# Shaping a minibinder against a proteinase inhibitor

Our target is the intracellular proteinase inhibitor from Planifilum fulgidum, or possibly one domain of it.

Target sequence: MAFRLTLENVGESPVRLTDQRARLSVGYLKEEQGVWEQELDALAGVTIPPGKSVQATATWRVDVPPGKYMVFLKGLTFSADGKQKLQDVGLGLFFVP

Starting binder sequence: GAYRIEGNTVTAELDLPIRDDETGEIIDYRFLRLEVELEDPNYIFIPFFMAIDTSTATPEEYRAWLERVRQAALEALEEYERSQ

A model of the two together, with the target as the first chain:
Amino acid sequence: MAFRLTLENVGESPVRLTDQRARLSVGYLKEEQGVWEQELDALAGVTIPPGKSVQATATWRVDVPPGKYMVFLKGLTFSADGKQKLQDVGLGLFFVP
Amino acid sequence: GAYRIEGNTVTAELDLPIRDDETGEIIDYRFLRLEVELEDPNYIFIPFFMAIDTSTATPEEYRAWLERVRQAALEALEEYERSQ
Repeated sequence: MAFRLTLENVGESPVRLTDQRARLSVGYLKEEQGVWEQELDALAGVTIPPGKSVQATATWRVDVPPGKYMVFLKGLTFSADGKQKLQDVGLGLFFVP
Repeated sequence: GAYRIEGNTVTAELDLPIRDDETGEIIDYRFLRLEVELEDPNYIFIPFFMAIDTSTATPEEYRAWLERVRQAALEALEEYERSQ
């Protein structure tokens, strides 16, 4: 199974992803601790020019019981025009059959 | 933020406000578009989008945000199950 993430700069100024490595994290619906996590090195230390994109892939050989799981992107750090933002993002649920 | 779903793909926009150097007022936004794709048909993906700025969030605010994310997930799951 693979998660493919694309960050596209749809603005008019360069966007810099800092050296902090964002992580794709999967966990149980009601627990804070994840059951799987992968750092996304492709999203660290790059500058995205206007109209351009950067991609990252997280590949997981699923090794957890059937059930419902939460997906997060954690630690996404980016800046433009001297301002910086650090975000965690809830992305959805997925089902392991 | 606004988002859309096409099959197993969610697309959402991340805003970064741009401020006037002299007044500090927001004068524009710059957009990062985040697209997430799950390619395996054996997994059902029910996407939503909910972000938090963790540079300023307290541990209590972060936990409250997690509860809102979980509540959104439960609502999305109920809607999905109702549509089956």

Every structure and binding outcome here is predicted, and nothing has been measured.

## 1. E35D and L66I

We begin with two changes to the starting binder, our first template. E35, in strand 3, pairs its backbone with target T6, while L66, in helix 1, rests against target E32 and F72.

The predicted interaction is essentially undisturbed by the pair. D35 keeps the backbone bond, which needs no particular side chain, and I66 still meets F72. The template stays.

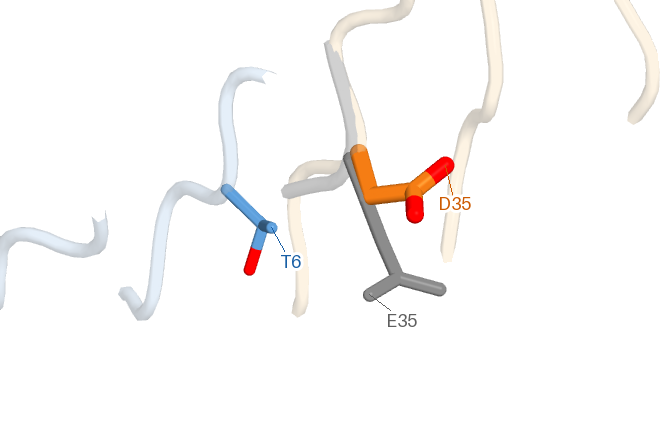
E35D beside target T6, with the old side chain in gray, the new one in orange and target residues in blue. In every panel, a dashed line is a polar contact in that particular model; the text goes by what most predictions agree on, which may be fewer bonds.

## 2. A51P

Now to strand 5, where the binder's A51 only grazes target Q87, D88 and V89.

When introduced into this binder, A51P improves predicted binding. Proline makes hardly any contact either, so the benefit may come from stiffening the backbone between binder M50 and I52, both hydrogen-bonded to the target. This becomes our template.

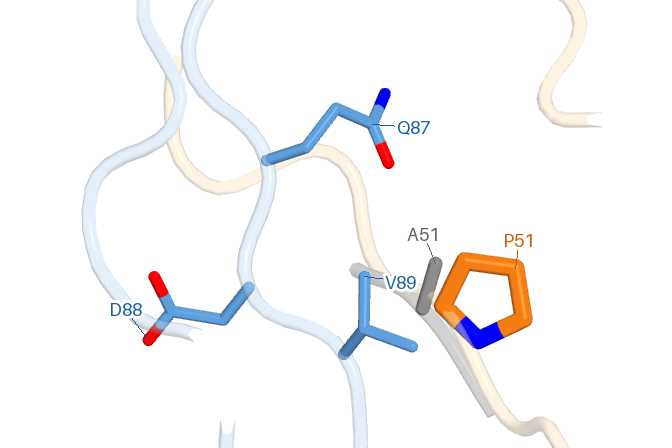
A51P with target Q87, D88 and V89.

## 3. E39Q

E39, in a binder loop, makes a backbone bond with target A2 and a salt bridge with target R4.

Swapped into the template, E39Q boosts modelled binding. Glutamine gives up the salt bridge but keeps the backbone bond and lies against both A2 and R4. Binder E37 also pairs with R4, so perhaps a second negative charge is unnecessary. We carry Q39 forward.

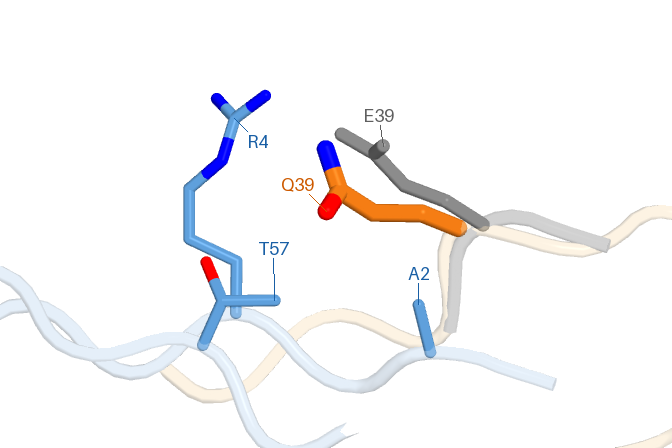
E39Q with target A2, R4 and T57.

## 4. L32A

The binder's L32, in strand 3, nestles among target L7, N9, V15 and F78.

With L32A introduced, predicted affinity holds about steady. Alanine barely reaches the target, but binder I18 now meets target A80, and binder R30 and F31 gain hydrogen bonds to the target's backbone. These may offset the lost packing. We keep leucine.

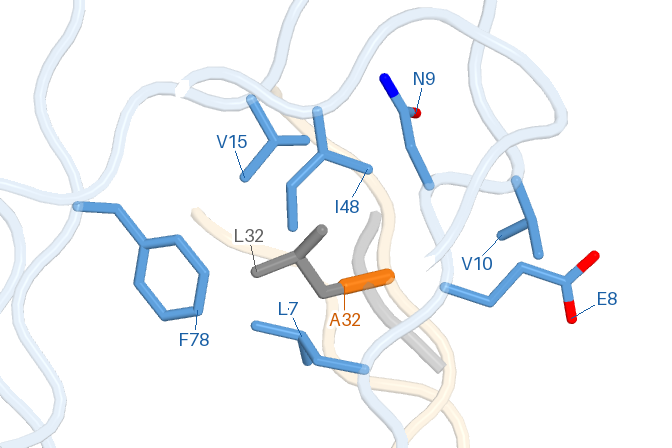
L32A amid target L7, N9, V15 and F78.

## 5. F31Y

Next door, the binder's F31 just brushes target E8, N9, V10 and V15. Tyrosine adds a hydroxyl to its ring.

Computationally, the binder carrying F31Y binds less well than the template. Yet Y31 rests on V10 and forms a backbone bond with it, so the contacts don't explain the decline. F31 stays.

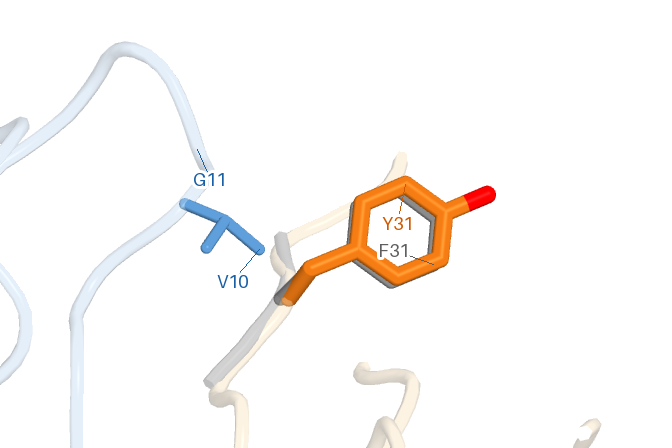
F31Y near target V10 and G11.

## 6. L14M

In strand 2, the binder's L14 leans on target F78 and Q87.

L14M leaves the modelled interaction much as it was. Methionine makes only glancing contact, and binder D15 loses its bonds to target K85. New contacts, from binder I18 to target A80 and binder D21 to target K83, may compensate. The template is unchanged.

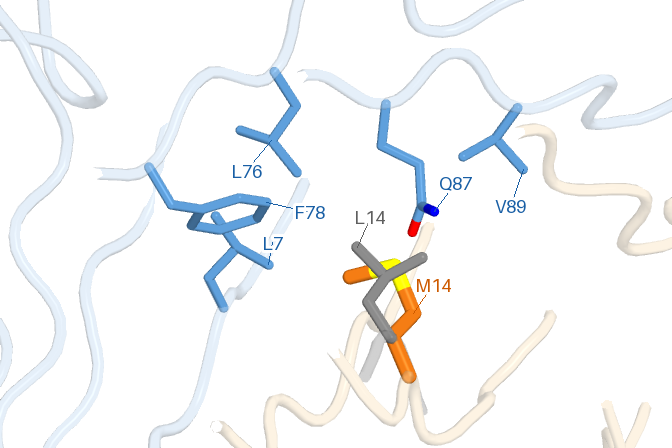
L14M with target L7, L76, F78 and Q87.

## 7. I44T and T54A

Here two binder loops change together. I44 packs against target F95 and pairs with its backbone. T54 does the same with target L86, adds a second hydrogen bond there and touches target D88.

Introduced together, I44T and T54A improve predicted binding. T44 retains both contacts with F95. A54 keeps the backbone pairing and packing at L86, but drops the extra bond and D88. These losses don't explain the gain, and we can't credit either change alone. Both enter the template.

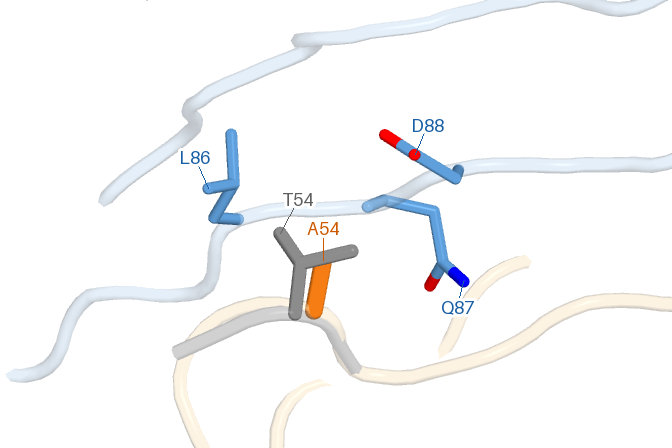
T54A with target L86, Q87 and D88.

## 8. F49L and R63F

The binder's loop residue F49 sits on target V89, and R63, in helix 1, forms a salt bridge with target E32.

Swapped into the template, F49L and R63F impair computed binding. L49 shifts to target L91, F63 finds no stable partner, and binder L14 and D15 lose contacts too. The missing ring or the missing charge could be responsible. We adopt neither change.

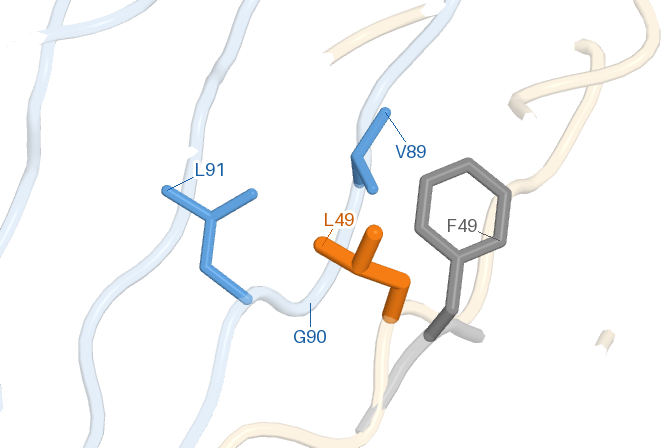
F49L with target V89, G90 and L91.

## 9. S55G and R70L

S55, in a binder loop, touches target L86. R70, in helix 1, hydrogen-bonds to the backbone of target L29.

With S55G and R70L introduced, expected affinity barely moves. Glycine nearly lets go of L86, while leucine packs against target L29 and K30, plausibly trading a polar contact for a comparable nonpolar one. The template stands.

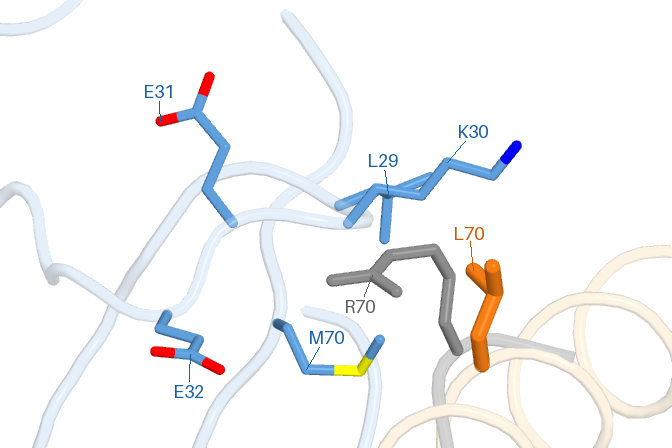
R70L with target L29, K30, E31, E32 and M70.

## 10. P51Y

We return to the binder's P51, which lightly touches target Q87, D88 and V89, and try tyrosine.

Computationally, the binder carrying P51Y binds far less well than the template. Tyrosine does pack against V89, but binder L14 loses target F78 and Q87, and binder D15 loses its backbone bond to target K85. Alanine and proline both fare better, so the bulky ring may push strand 2 out of place. Proline remains.

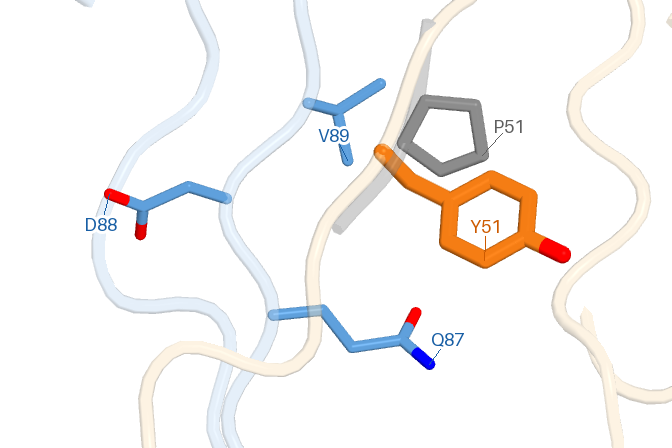
P51Y with target Q87, D88 and V89.

## 11. Y62S and A73Q

Both changes fall in the binder's helix 1. Y62 lies against target D88 and hydrogen-bonds to it, while A73 touches target M70.

Due to Y62S and A73Q, the predicted interaction is undermined. Q73 keeps M70 and reaches target L29, L93 and the backbone of G92, but S62 makes no lasting contact. Losing the tyrosine is a plausible cause, though glutamine might also crowd the helix. We set both aside.

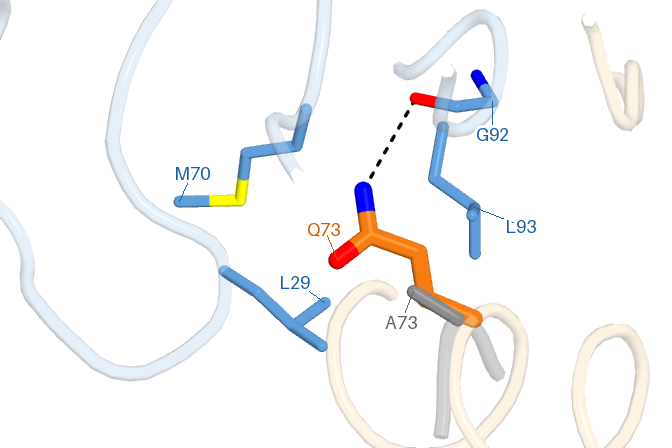
A73Q with target L29, M70, G92 and L93.

## 12. I52H

The binder's I52, in strand 5, bonds through its backbone to target Q87 and D88, and packs against D88.

When introduced into this binder, I52H has little effect on predicted binding. Histidine preserves all these contacts, suggesting the backbone matters most here. Binder Y62 leaves D88 and hydrogen-bonds to target K74 instead. We stay with isoleucine.

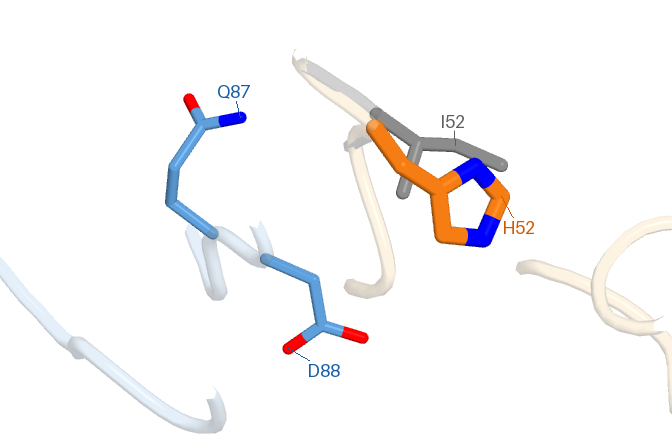
I52H beside target Q87 and D88.

## 13. Y43R

Y43, in a binder loop, lies across target M1, V62, V96 and P97.

Swapped into the template, Y43R scarcely alters modelled binding. Arginine keeps M1, meets target F94 and hydrogen-bonds to the backbone of target F95. Its long chain and polar tip apparently make up for the ring. Y43 is retained.

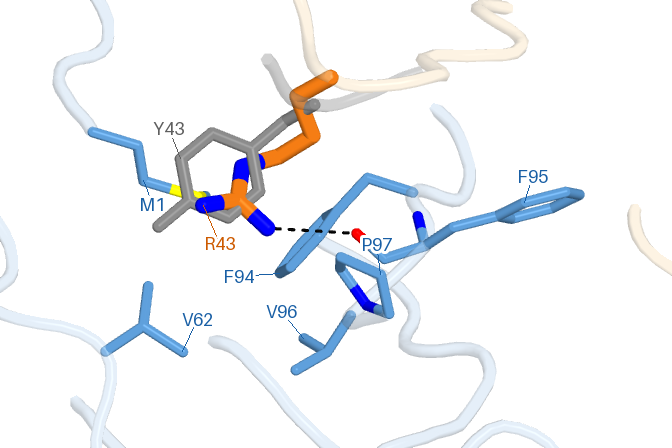
Y43R among target M1, V62, F94, F95, V96 and P97.

## 14. N42G

The neighboring binder loop residue, N42, only skims target P97.

With N42G introduced, predicted affinity stays about level. Glycine skims P97 too, so the asparagine side chain probably contributes little. The template carries on unchanged.

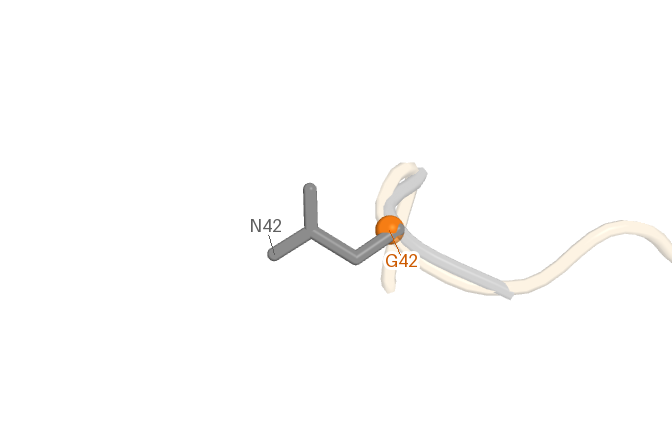
N42G, with no target residue close enough to draw.

## 15. D15E

In strand 2, the binder's D15 holds target K85 through a backbone hydrogen bond and a salt bridge.

Computationally, the binder carrying D15E binds comparably to the template. The longer glutamate loses the salt bridge but keeps the backbone bond, which suggests the charge pair is dispensable. We keep D15.

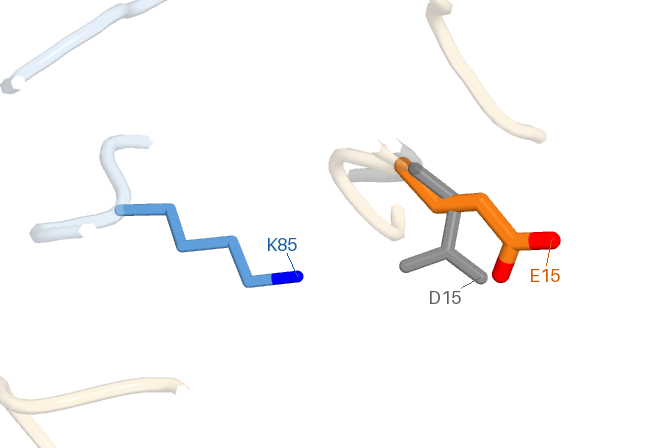
D15E beside target K85.

## 16. A54F and Y62E

The binder's loop residue A54 packs and pairs backbones with target L86, and its helix residue Y62 packs and hydrogen-bonds with target D88.

Due to A54F and Y62E, the computed interaction is weakened. F54 keeps L86 and adds D88, but E62 has no steady partner and may be repelled by D88's negative charge. Both designs that replace Y62 fare worse, which points to the tyrosine, although each carries a second change. Neither change is kept.

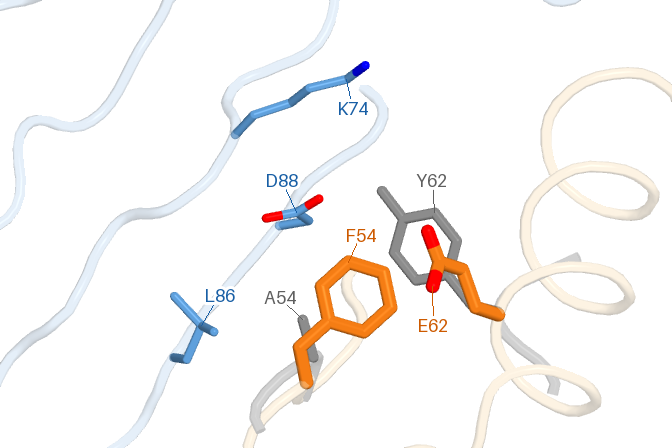
A54F and Y62E with target K74, L86 and D88.

## The best design

The best binder is design 7, carrying E39Q, I44T, A51P and T54A. It is predicted to bind far better than the starting one, and its interface is modelled with confidence.

Final binder sequence: GAYRIEGNTVTAELDLPIRDDETGEIIDYRFLRLEVELQDPNYTFIPFFMPIDASTATPEEYRAWLERVRQAALEALEEYERSQ

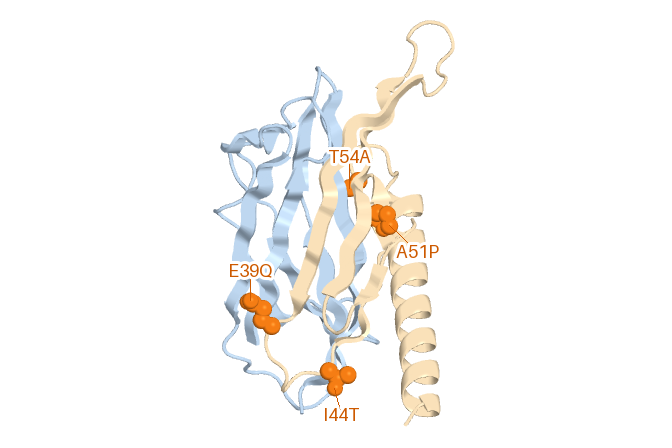
The whole final complex, with the target pale blue, the binder pale orange and the side chains that differ from the start as orange spheres.

## What this target wants

The predictions favor a binder that pairs backbones with two stretches of the target. Binder residues 33, 35, 37 and 39 run along target A2 to E8, while 44, 46, 48, 50, 52 and 54 follow target L86 to F95. Several of these positions accept other side chains while the pairing survives.

Hydrophobic side chains fill in around that framework. Binder V36 and F45 meet target L91, L16 meets target F78, W65 and V69 cover target F72, and I46, L77 and Y80 gather on target F95. These persist from start to finish, though no design varies them.

Among the positions we do vary, the models prefer proline at binder 51, neutral glutamine at 39, and threonine at 44 together with alanine at 54. They also favor keeping F31 and, on the less certain evidence of paired changes, Y62 beside target D88.

What they discourage is tyrosine at binder 31 and, above all, at 51, along with replacing F49 and R63 together. Each of those designs gains contacts somewhere yet is predicted to bind worse, so judge a change by what happens across the whole interface.